# Nanobody variants against 6-carboxy-5,6,7,8-tetrahydropterin synthase

The target was 6-carboxy-5,6,7,8-tetrahydropterin synthase from Acidobacteriota.

Target sequence: MKAYLTRRYRFSASHRLHCAGMSAEENRAVYGKCNNPHGHGHNYFVEVTVAGQVDAKTGMVCNLADLDAFVNEKIVKRFDFENLNTLPEFAARVPTTENLCVEIYEILQREFHHAEIEKVRMEETMLNAFEYAGGREPRH

Starting nanobody, numbered sequentially: QLQLVESGGGLVQAGGSMRLSCAASGTSNIDAYGWHRQAPGKQRELVAKIRDGVPNYDDSVKGRFTISRDNTKNTVYLQMNSLKVEDTAVYYCAASLGGEDRSMYWGQGTQVTVSS

Computed backbone of the complex, before any changes:
Amino acid sequence: MKAYLTRRYRFSASHRLHCAGMSAEENRAVYGKCNNPHGHGHNYFVEVTVAGQVDAKTGMVCNLADLDAFVNEKIVKRFDFENLNTLPEFAARVPTTENLCVEIYEILQREFHHAEIEKVRMEETMLNAFEYAGGREPRH
Amino acid sequence: QLQLVESGGGLVQAGGSMRLSCAASGTSNIDAYGWHRQAPGKQRELVAKIRDGVPNYDDSVKGRFTISRDNTKNTVYLQMNSLKVEDTAVYYCAASLGGEDRSMYWGQGTQVTVSS
């Protein structure tokens, strides 16, 4: 029986959204307050959804402690209180919430082997969520 | 509503020590603190953070700087030892509240100047 497990995490980070190929006016129009040259900070909420067969012995999709330890060490600790613009992951990409969501998914996909990574969903504000599922077609 | 006020900056000779303080007012529900710095012409960078009682440091300051917090005073400290000219920057306090709050909060900064 295939099932899905979702865990919710949080971390704080700052960024400036700026594209060097655009004028100052274009950058302000596209990014608004996030173009502030002194940076702008958020408390991000991150939902990680994994998939797998429910283990007949344990009754779980995966060990929650393994998932929490991985996410806390490799994602939360990595990004918490960082200025994202200074990180190598964003040397060639604007550190938008979308790009951060993709990066978190890719870290999990590459390095977390105890379950399949179904998707990552991020909230930057209470009004918006961004999610990425590795470019796979949605399931119904 | 949350205010962060840094103090303790100033001029110090290389090899010296200095302690920065950041007093928080307006709430006592603070999950984590960070210290960042911005040198002239550079981006603001994380120096040290403390969350759930666990400190973490940038490699450039490990062994020289110590972050600590006093929850009874709602204050975070940065003890800076063996200061180098490269440590010259404006130092900013940052905080993150618990619960459903979606913002980071910043202080106004305090200048640290290390002379040779």
């Amino acid at each position: 029986m295939k099932a899905y497990l979702t865990r919710r995490y949080r971390f704080s980070a700052s960024h400036r959204l700026h594209c060097a190929g655009m004028s100052a006016e274009e950058n302000r129009a596209v990014y608004g307050k996030c173009n502030n040259p002194h940076g702008h900070g958020h408390n991000y909420f991150v939902e990680v959804t994994v998939a797998g067969q429910v283990d007949a012995k344990t009754g779980m999709v995966c060990n929650l402690a393994d998932l929490d330890a991985f996410v806390n060490e490799k994602i939360v600790k990595r990004f918490d209180f960082e200025n994202l613009n200074t990180l190598p992951e964003f040397a060639a990409r604007v550190p938008t919430t979308e790009n951060l969501c993709v990066e978190i998914y890719e870290i999990l996909q590459r390095e977390f082997h105890h379950a399949e990574i179904e998707k990552v969903r991020m909230e930057e504000t209470m009004l918006n969520a961004f999610e990425y599922a590795g470019g796979r077609e949605p399931r119904h | 509503q949350l205010q962060l006020v840094e103090s303790g900056g100033g001029l110090v000779q290389a090899g010296g020590s200095m302690r920065l303080s950041c007093a928080a007012s307006g709430t006592s529900n603070i999950d984590a603190y960070g210290w960042h710095r911005q040198a002239p012409g550079k981006q603001r960078e994380l120096v040290a953070k403390i969350r759930d009682g666990v400190p973490n440091y940038d490699d450039s300051v490990k062994g020289r700087f110590t972050i600590s917090r006093d929850n009874t005073k709602n204050t975070v400290y940065l003890q800076m030892n063996s200061l180098k000219v490269e440590d010259t920057a404006v130092y900013y306090c940052a905080a993150s509240l618990g619960g459903e709050d979606r913002s980071m909060y910043w202080g106004q900064g305090t200048q640290v100047t290390v002379s040779s």

All structures and effects on binding were computed rather than measured.

## p.Ala95Tyr

The swap p.Ala95Tyr left predicted binding essentially unchanged. At this CDR3 position, alanine and tyrosine both only grazed target Phe81. Binder Gln43 gained contacts with target Asn85, to no evident benefit. The starting design remained the reference, the best design so far and the basis for the next variant.

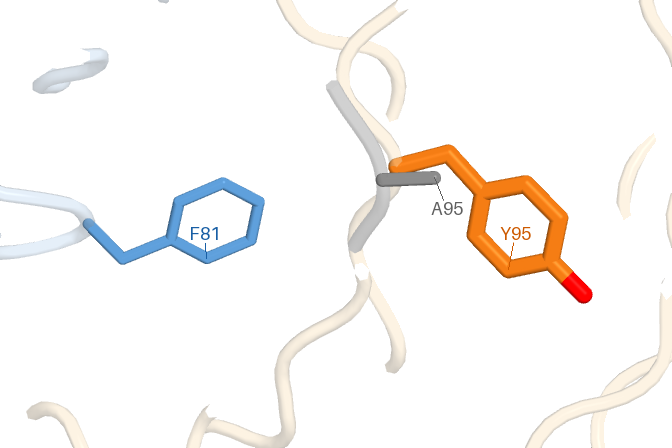
p.Ala95Tyr beside target Phe81, with the old side chain gray, the new one orange and the target blue. In every panel, a dashed line is a polar contact in that particular model; the discussion ignores those that don't recur across predictions.

## p.Ala94Leu

Applied to the reference, p.Ala94Leu favored modelled binding. This CDR3 residue packed against target Phe81 before and after, and the larger leucine probably covered the aromatic ring more fully, although binder His36 stopped packing there. The variant became the reference.

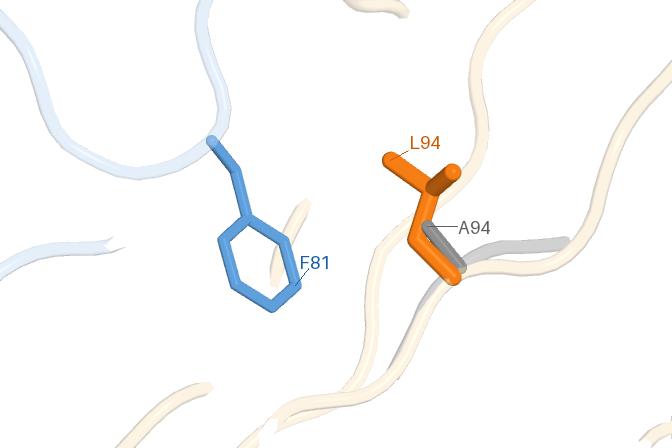
p.Ala94Leu beside target Phe81.

## p.Arg102Tyr

According to the model, p.Arg102Tyr likely had little effect on binding. In CDR3, arginine had formed a salt bridge with target Glu123 but lay near the like charge of target Arg8. Tyrosine hydrogen-bonded to Glu123, kept the packing on target Phe45, Thr125 and Met126, and extended it to Glu123 and Glu124. The trade appeared even and was not kept.

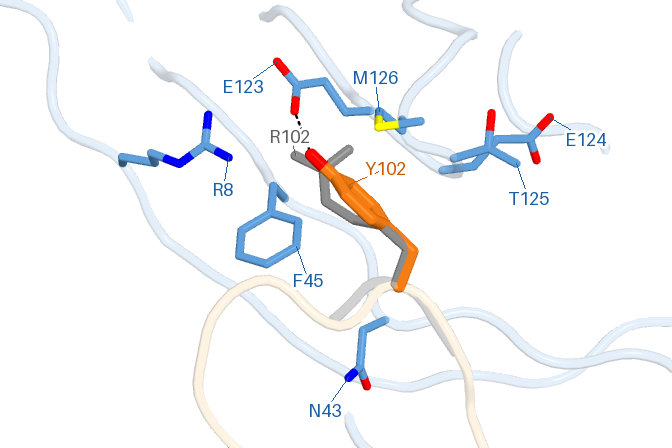
p.Arg102Tyr among target Arg8, Phe45, Glu123 and Met126.

## p.Ala32Leu

The swap p.Ala32Leu greatly weakened predicted binding and was dropped. Both side chains rested against target Phe81 from CDR1, so the contacts did not explain the loss.

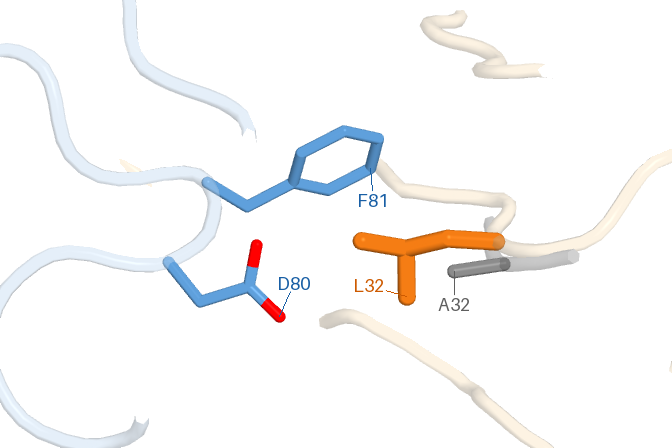
p.Ala32Leu near target Asp80 and Phe81.

## p.Arg51Tyr/p.Asp101Val

On the reference, p.Arg51Tyr/p.Asp101Val strongly disfavored computed binding, and the binder could not be placed reliably. Arg51 in CDR2 had made a salt bridge with target Asp80, while the backbone of Asp101 in CDR3 had bonded to target Asn43. Losing the charge pair was a plausible cause, but neither swap was tested alone. Both were discarded.

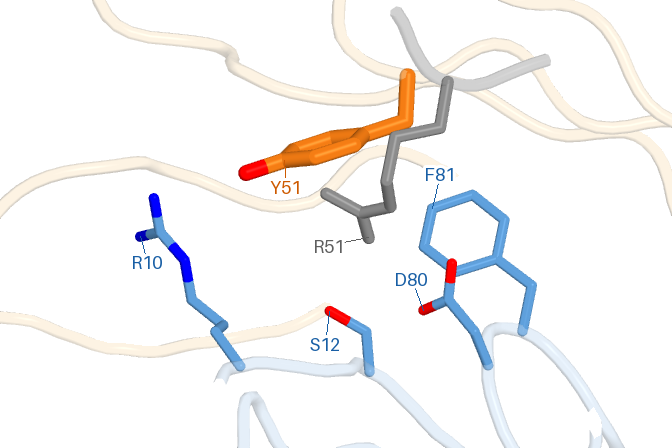
p.Arg51Tyr with target Arg10, Ser12, Asp80 and Phe81.

## p.Arg102Glu

The model suggested that p.Arg102Glu likely made little difference to binding. Glutamate gave up the salt bridge to target Glu123 and the packing on target Phe45, yet retained the backbone pairing with target Asn43 and the packing on Thr125 and Met126. Tolerance of a reversed charge implied that these shared contacts mattered more. The reference stood.

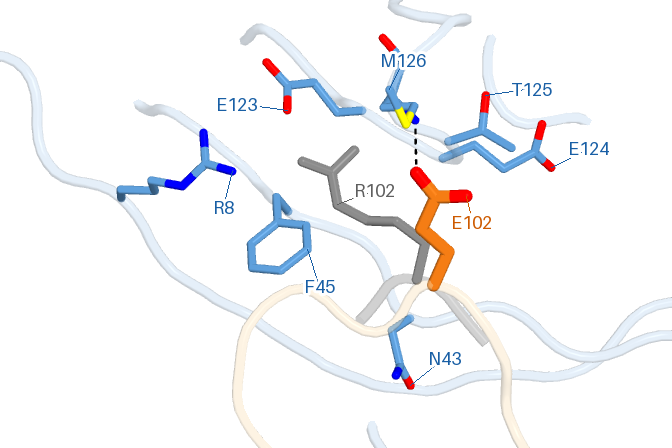
p.Arg102Glu among target Asn43, Glu123, Thr125 and Met126.

## p.Gly98Tyr/p.Met104Val

The CDR3 pair p.Gly98Tyr/p.Met104Val left predicted binding about the same. Tyr98 packed on target Phe45, whereas glycine had only brushed target Arg10. Val104 lost methionine's packing on target Ser12 and Ala13, but paired with the backbone of target Gly41 and reached His42. Other contacts came and went, perhaps cancelling out, and neither swap was kept.

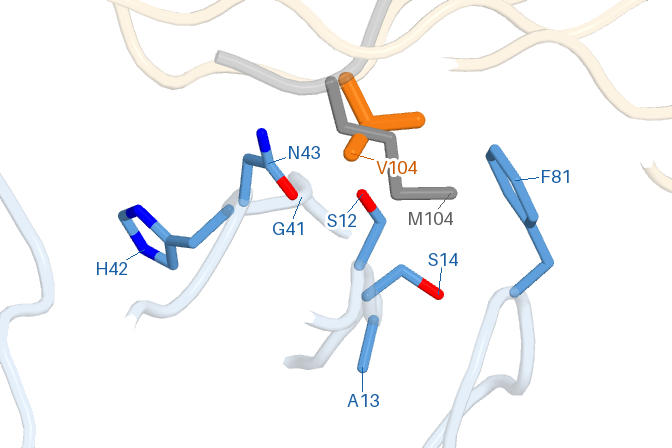
p.Met104Val near target Ser12, Ala13, Gly41 and His42.

## p.Glu100Pro

Applied to the reference, p.Glu100Pro disfavored modelled binding and was set aside. The CDR3 glutamate's salt bridge with target Arg8 disappeared, and proline merely skimmed target Met126. Binder Lys49, Gly99 and Arg102 also lost hydrogen bonds, suggesting that the rigid proline disturbed how the loop sat.

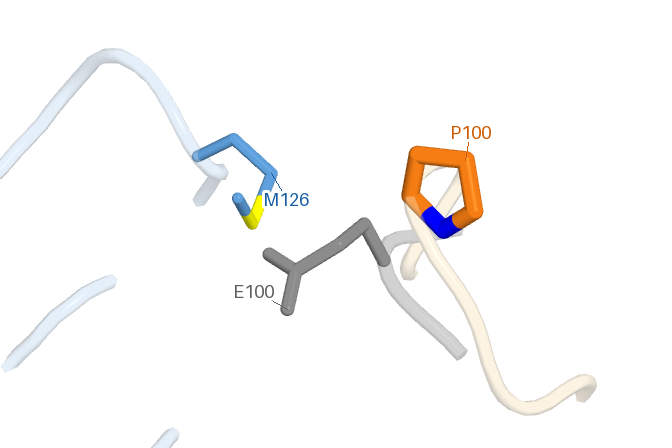
p.Glu100Pro near target Met126, with the old binder overlaid on the new pose.

## p.Leu94Ala/p.Gly99Asp

By the model's account, p.Leu94Ala/p.Gly99Asp likely diminished binding. In CDR3, Asp99 replaced a backbone hydrogen bond to target Arg10 with a salt bridge and packed on target Phe45. However, Ala94 undid the earlier favorable swap against target Phe81, which could explain the decline without any harm from aspartate. The reference was retained.

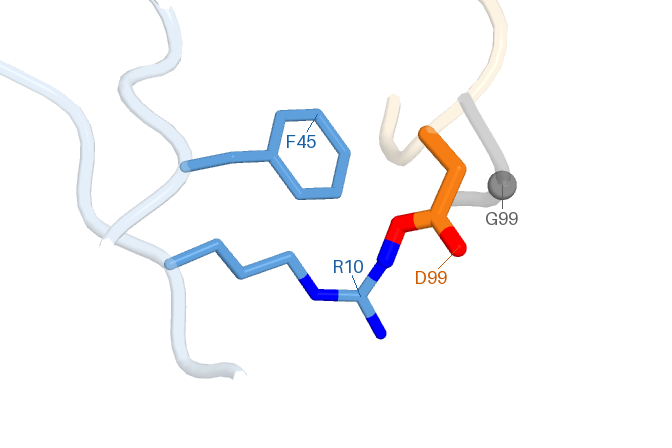
p.Gly99Asp with target Arg10 and Phe45.

## p.Gly34Glu/p.Ser96Asp

Together, p.Gly34Glu/p.Ser96Asp sharply weakened predicted binding and yielded no trustworthy pose. Gly34 in CDR1 had lain at the edge of target Phe81, while Ser96 in CDR3 had packed on that ring and hydrogen-bonded to target Ser12. Burying carboxylates beside the ring may have been costly, though their separate effects were unknown. Neither was carried forward.

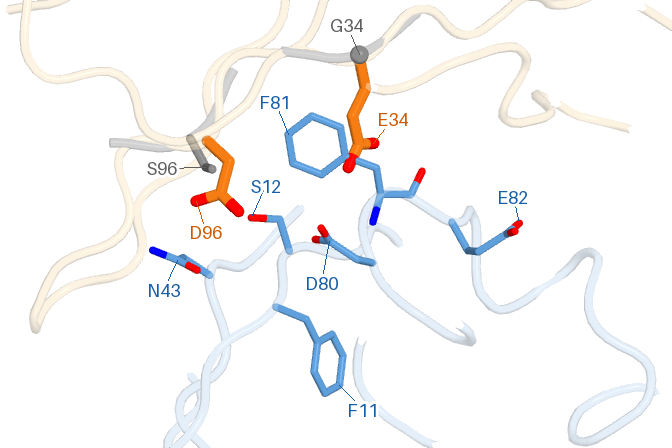
p.Gly34Glu/p.Ser96Asp overlaid on the earlier pose, near target Ser12, Asp80 and Phe81.

## p.Arg102Tyr/p.Ser103Lys

Added to the reference, p.Arg102Tyr/p.Ser103Lys favored computed binding. Tyr102 again exchanged the salt bridge to target Glu123 for a hydrogen bond and broader packing. Its CDR3 neighbor Lys103 made a backbone hydrogen bond to target Asn43, which serine had scarcely reached, and binder Met104 gained packing on target Ser14. Because tyrosine alone had been neutral on this same reference, the gain appeared to require Lys103, alone or in combination. The variant became the reference.

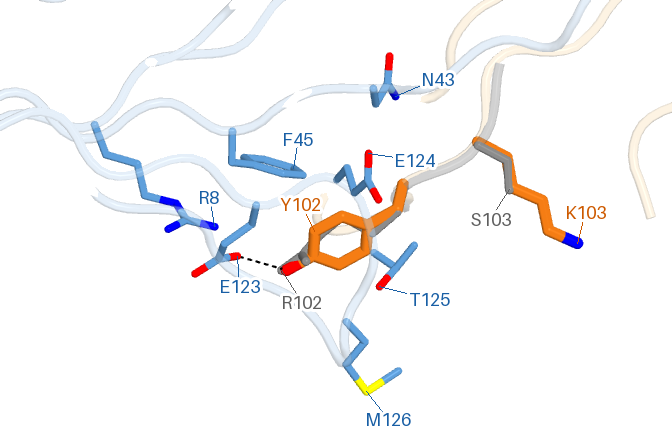
p.Arg102Tyr/p.Ser103Lys among target Asn43, Phe45, Glu123 and Met126.

## p.Gly34Arg/p.Asp101Ser

According to the model, p.Gly34Arg/p.Asp101Ser likely diminished binding severely. No dependable pose emerged, so the fate of binder position 101's backbone bond to target Asn43 was unknown. A long, charged residue at binder position 34 may again have fitted poorly beside target Phe81, but Asp101 had also been replaced in an earlier large loss. Both swaps were dropped.

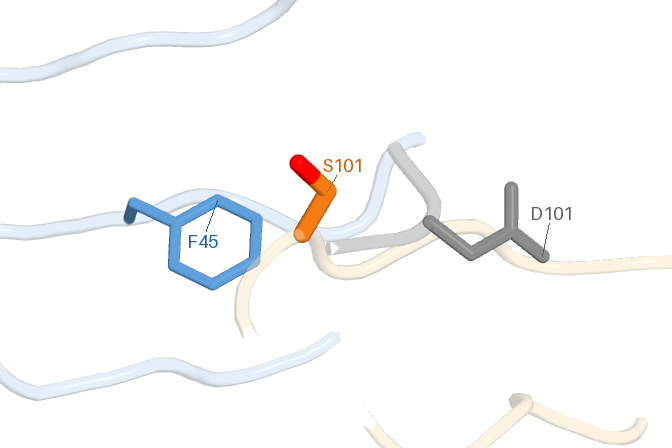
p.Asp101Ser overlaid on the earlier pose, near target Phe45.

## p.Ala32Asp/p.Glu100Lys

The pair p.Ala32Asp/p.Glu100Lys strengthened predicted binding. Asp32 kept the packing on target Phe81 and added a salt bridge to target Arg10, despite lying near the like charge of target Asp80. Glu100 had only grazed target Phe45 in this reference, and Lys100 made no lasting contact. Binder Arg51 and Gly98 gained hydrogen bonds, while Gly99 lost its own. The salt bridge offered the simplest explanation, though no variant isolated it. Both swaps entered the reference.

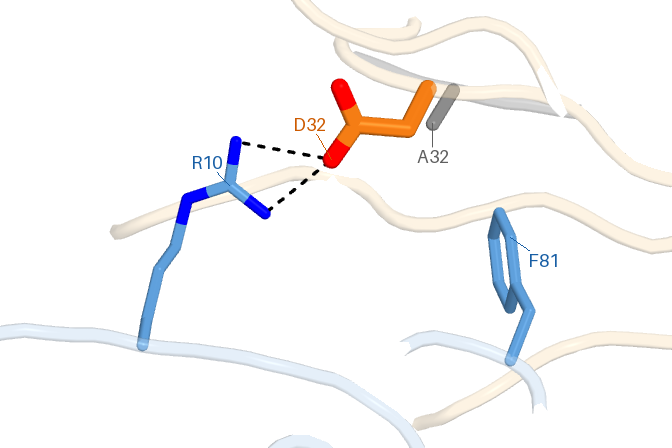
p.Ala32Asp with target Arg10 and Phe81.

## p.Ala95Leu/p.Met104Tyr

On the reference, p.Ala95Leu/p.Met104Tyr strongly disfavored modelled binding and was discarded. Leu95, like alanine, hardly met target Phe81. Tyr104 touched the same target residues as methionine: Ser12 to Ser14, Gly41, His42 and Phe81. Binder Gly98 lost its bond to target Asn43, but other contacts formed. The rigid ring may have fitted badly, although the contacts did not account for so large a loss.

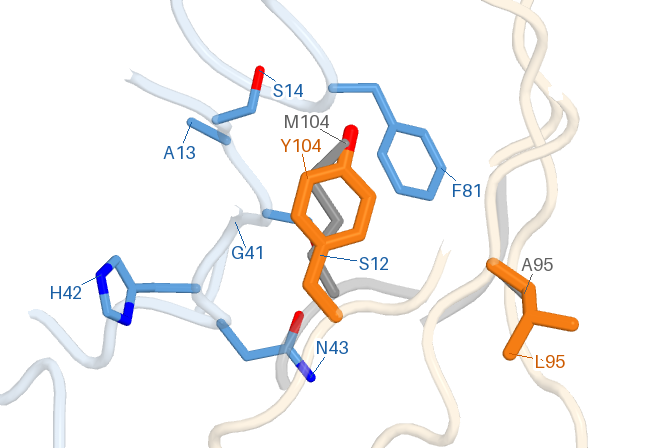
p.Ala95Leu/p.Met104Tyr near target Ser12, Ser14, His42 and Phe81.

## p.Asp32Lys/p.Ser96Asn

The model indicated that p.Asp32Lys/p.Ser96Asn likely diminished binding. Lys32 formed a salt bridge with target Asp80 instead of target Arg10, and binder Arg51 lost its own bridge to Asp80. Asn96 kept the hydrogen bond to target Ser12 but not that to Arg10. The pair seemed to disrupt the polar network around these two target charges, and the reference stood.

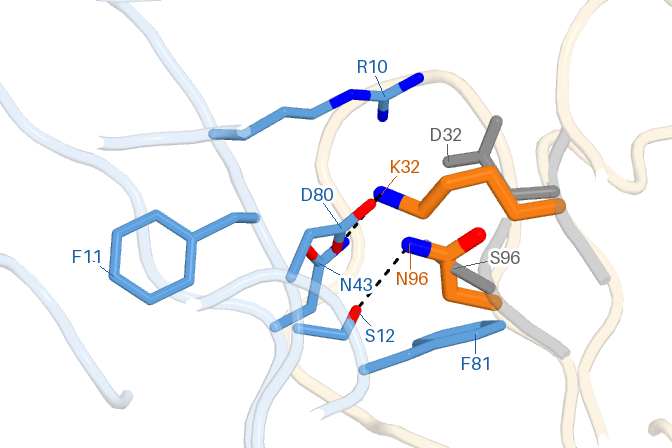
p.Asp32Lys/p.Ser96Asn with target Arg10, Ser12, Asp80 and Phe81.

## p.Ala95Tyr/p.Gly98Tyr

Together, p.Ala95Tyr/p.Gly98Tyr weakened predicted binding and were not kept. Tyr95 found no stable partner. Tyr98 replaced glycine's backbone bond to target Asn43 with hydrogen bonds to target Arg10 and Ser12 and packing on Arg10, Phe11, Asn43 and Phe45. Meanwhile, binder Asp31 lost its salt bridge to Arg10, so the added contacts may have displaced more useful ones.

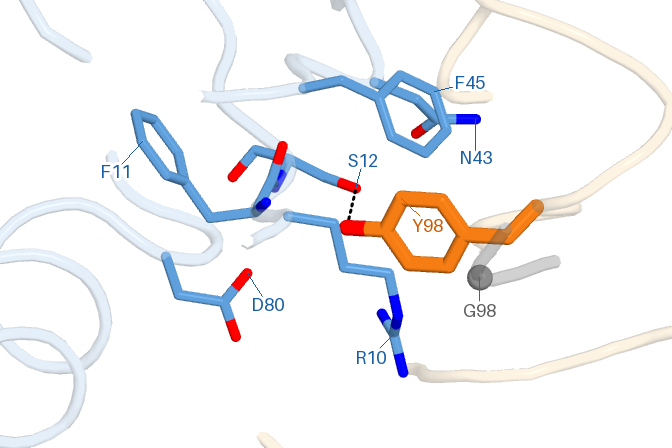
p.Gly98Tyr among target Arg10, Phe11, Ser12, Asn43 and Phe45.

## p.Asp32Gly/p.Tyr102Glu

Applied to the reference, p.Asp32Gly/p.Tyr102Glu disfavored computed binding. Gly32 lost the salt bridge to target Arg10 and most of the contact with target Phe81. Glu102 kept the backbone pairing with target Asn43 but no longer packed on Phe45, Glu123 or Glu124. The earlier tolerance of Glu102 pointed toward position 32 as the cause, although the background had since changed. The reference was retained.

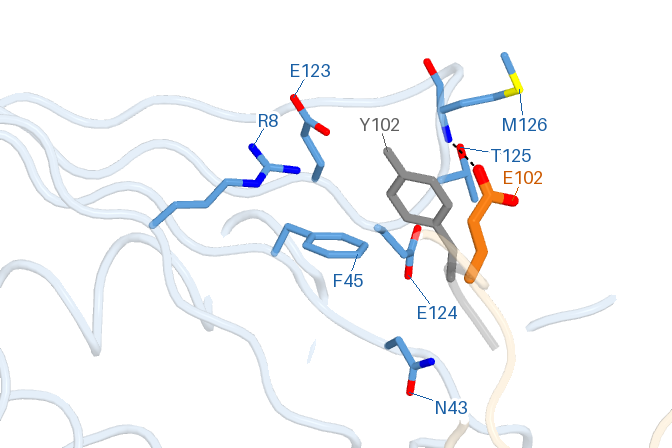
p.Tyr102Glu among target Asn43, Phe45, Glu123 and Met126.

## p.Ala32Asp/p.Ala94Leu/p.Glu100Lys/p.Arg102Tyr/p.Ser103Lys

The best design carried these five swaps. It was predicted to bind far better than the start, with a confidently modelled interface.

Final sequence: QLQLVESGGGLVQAGGSMRLSCAASGTSNIDDYGWHRQAPGKQRELVAKIRDGVPNYDDSVKGRFTISRDNTKNTVYLQMNSLKVEDTAVYYCLASLGGKDYKMYWGQGTQVTVSS

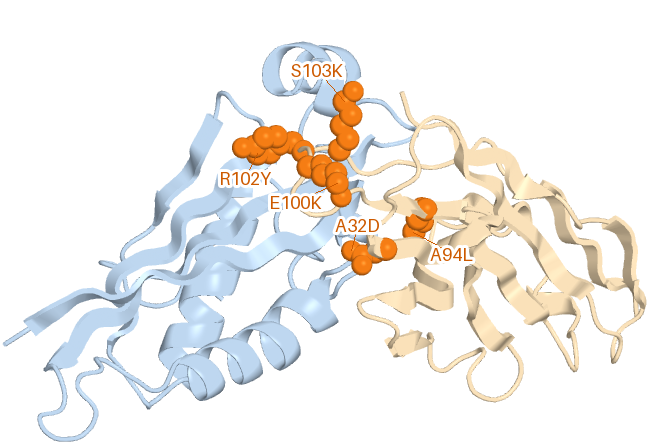
The final complex, with the target pale blue, the binder pale orange and the changed side chains as orange spheres.

The predictions favored a binder that surrounded target Phe81, using hydrophobic Leu94 alongside Asp32, Leu46, Lys49, Ser96 and flexible Met104. They also favored complementary charges nearby, with binder Asp31 and Asp32 facing target Arg10, and binder Arg51 facing target Asp80. The CDR3 backbone held target Asn43. Binder position 102 accepted varied side chains against target Thr125 and Met126, and did best as tyrosine paired with Lys103.

The predictions argued against leucine at binder position 32 and proline at 100. Less certainly, because the swaps came in pairs, they disfavored charged replacements for Gly34, tyrosine at 104, and giving up Arg51, Ser96 or Asp101. Extra bulk at 95 or 98 brought no predicted benefit in any variant, even when it added contacts.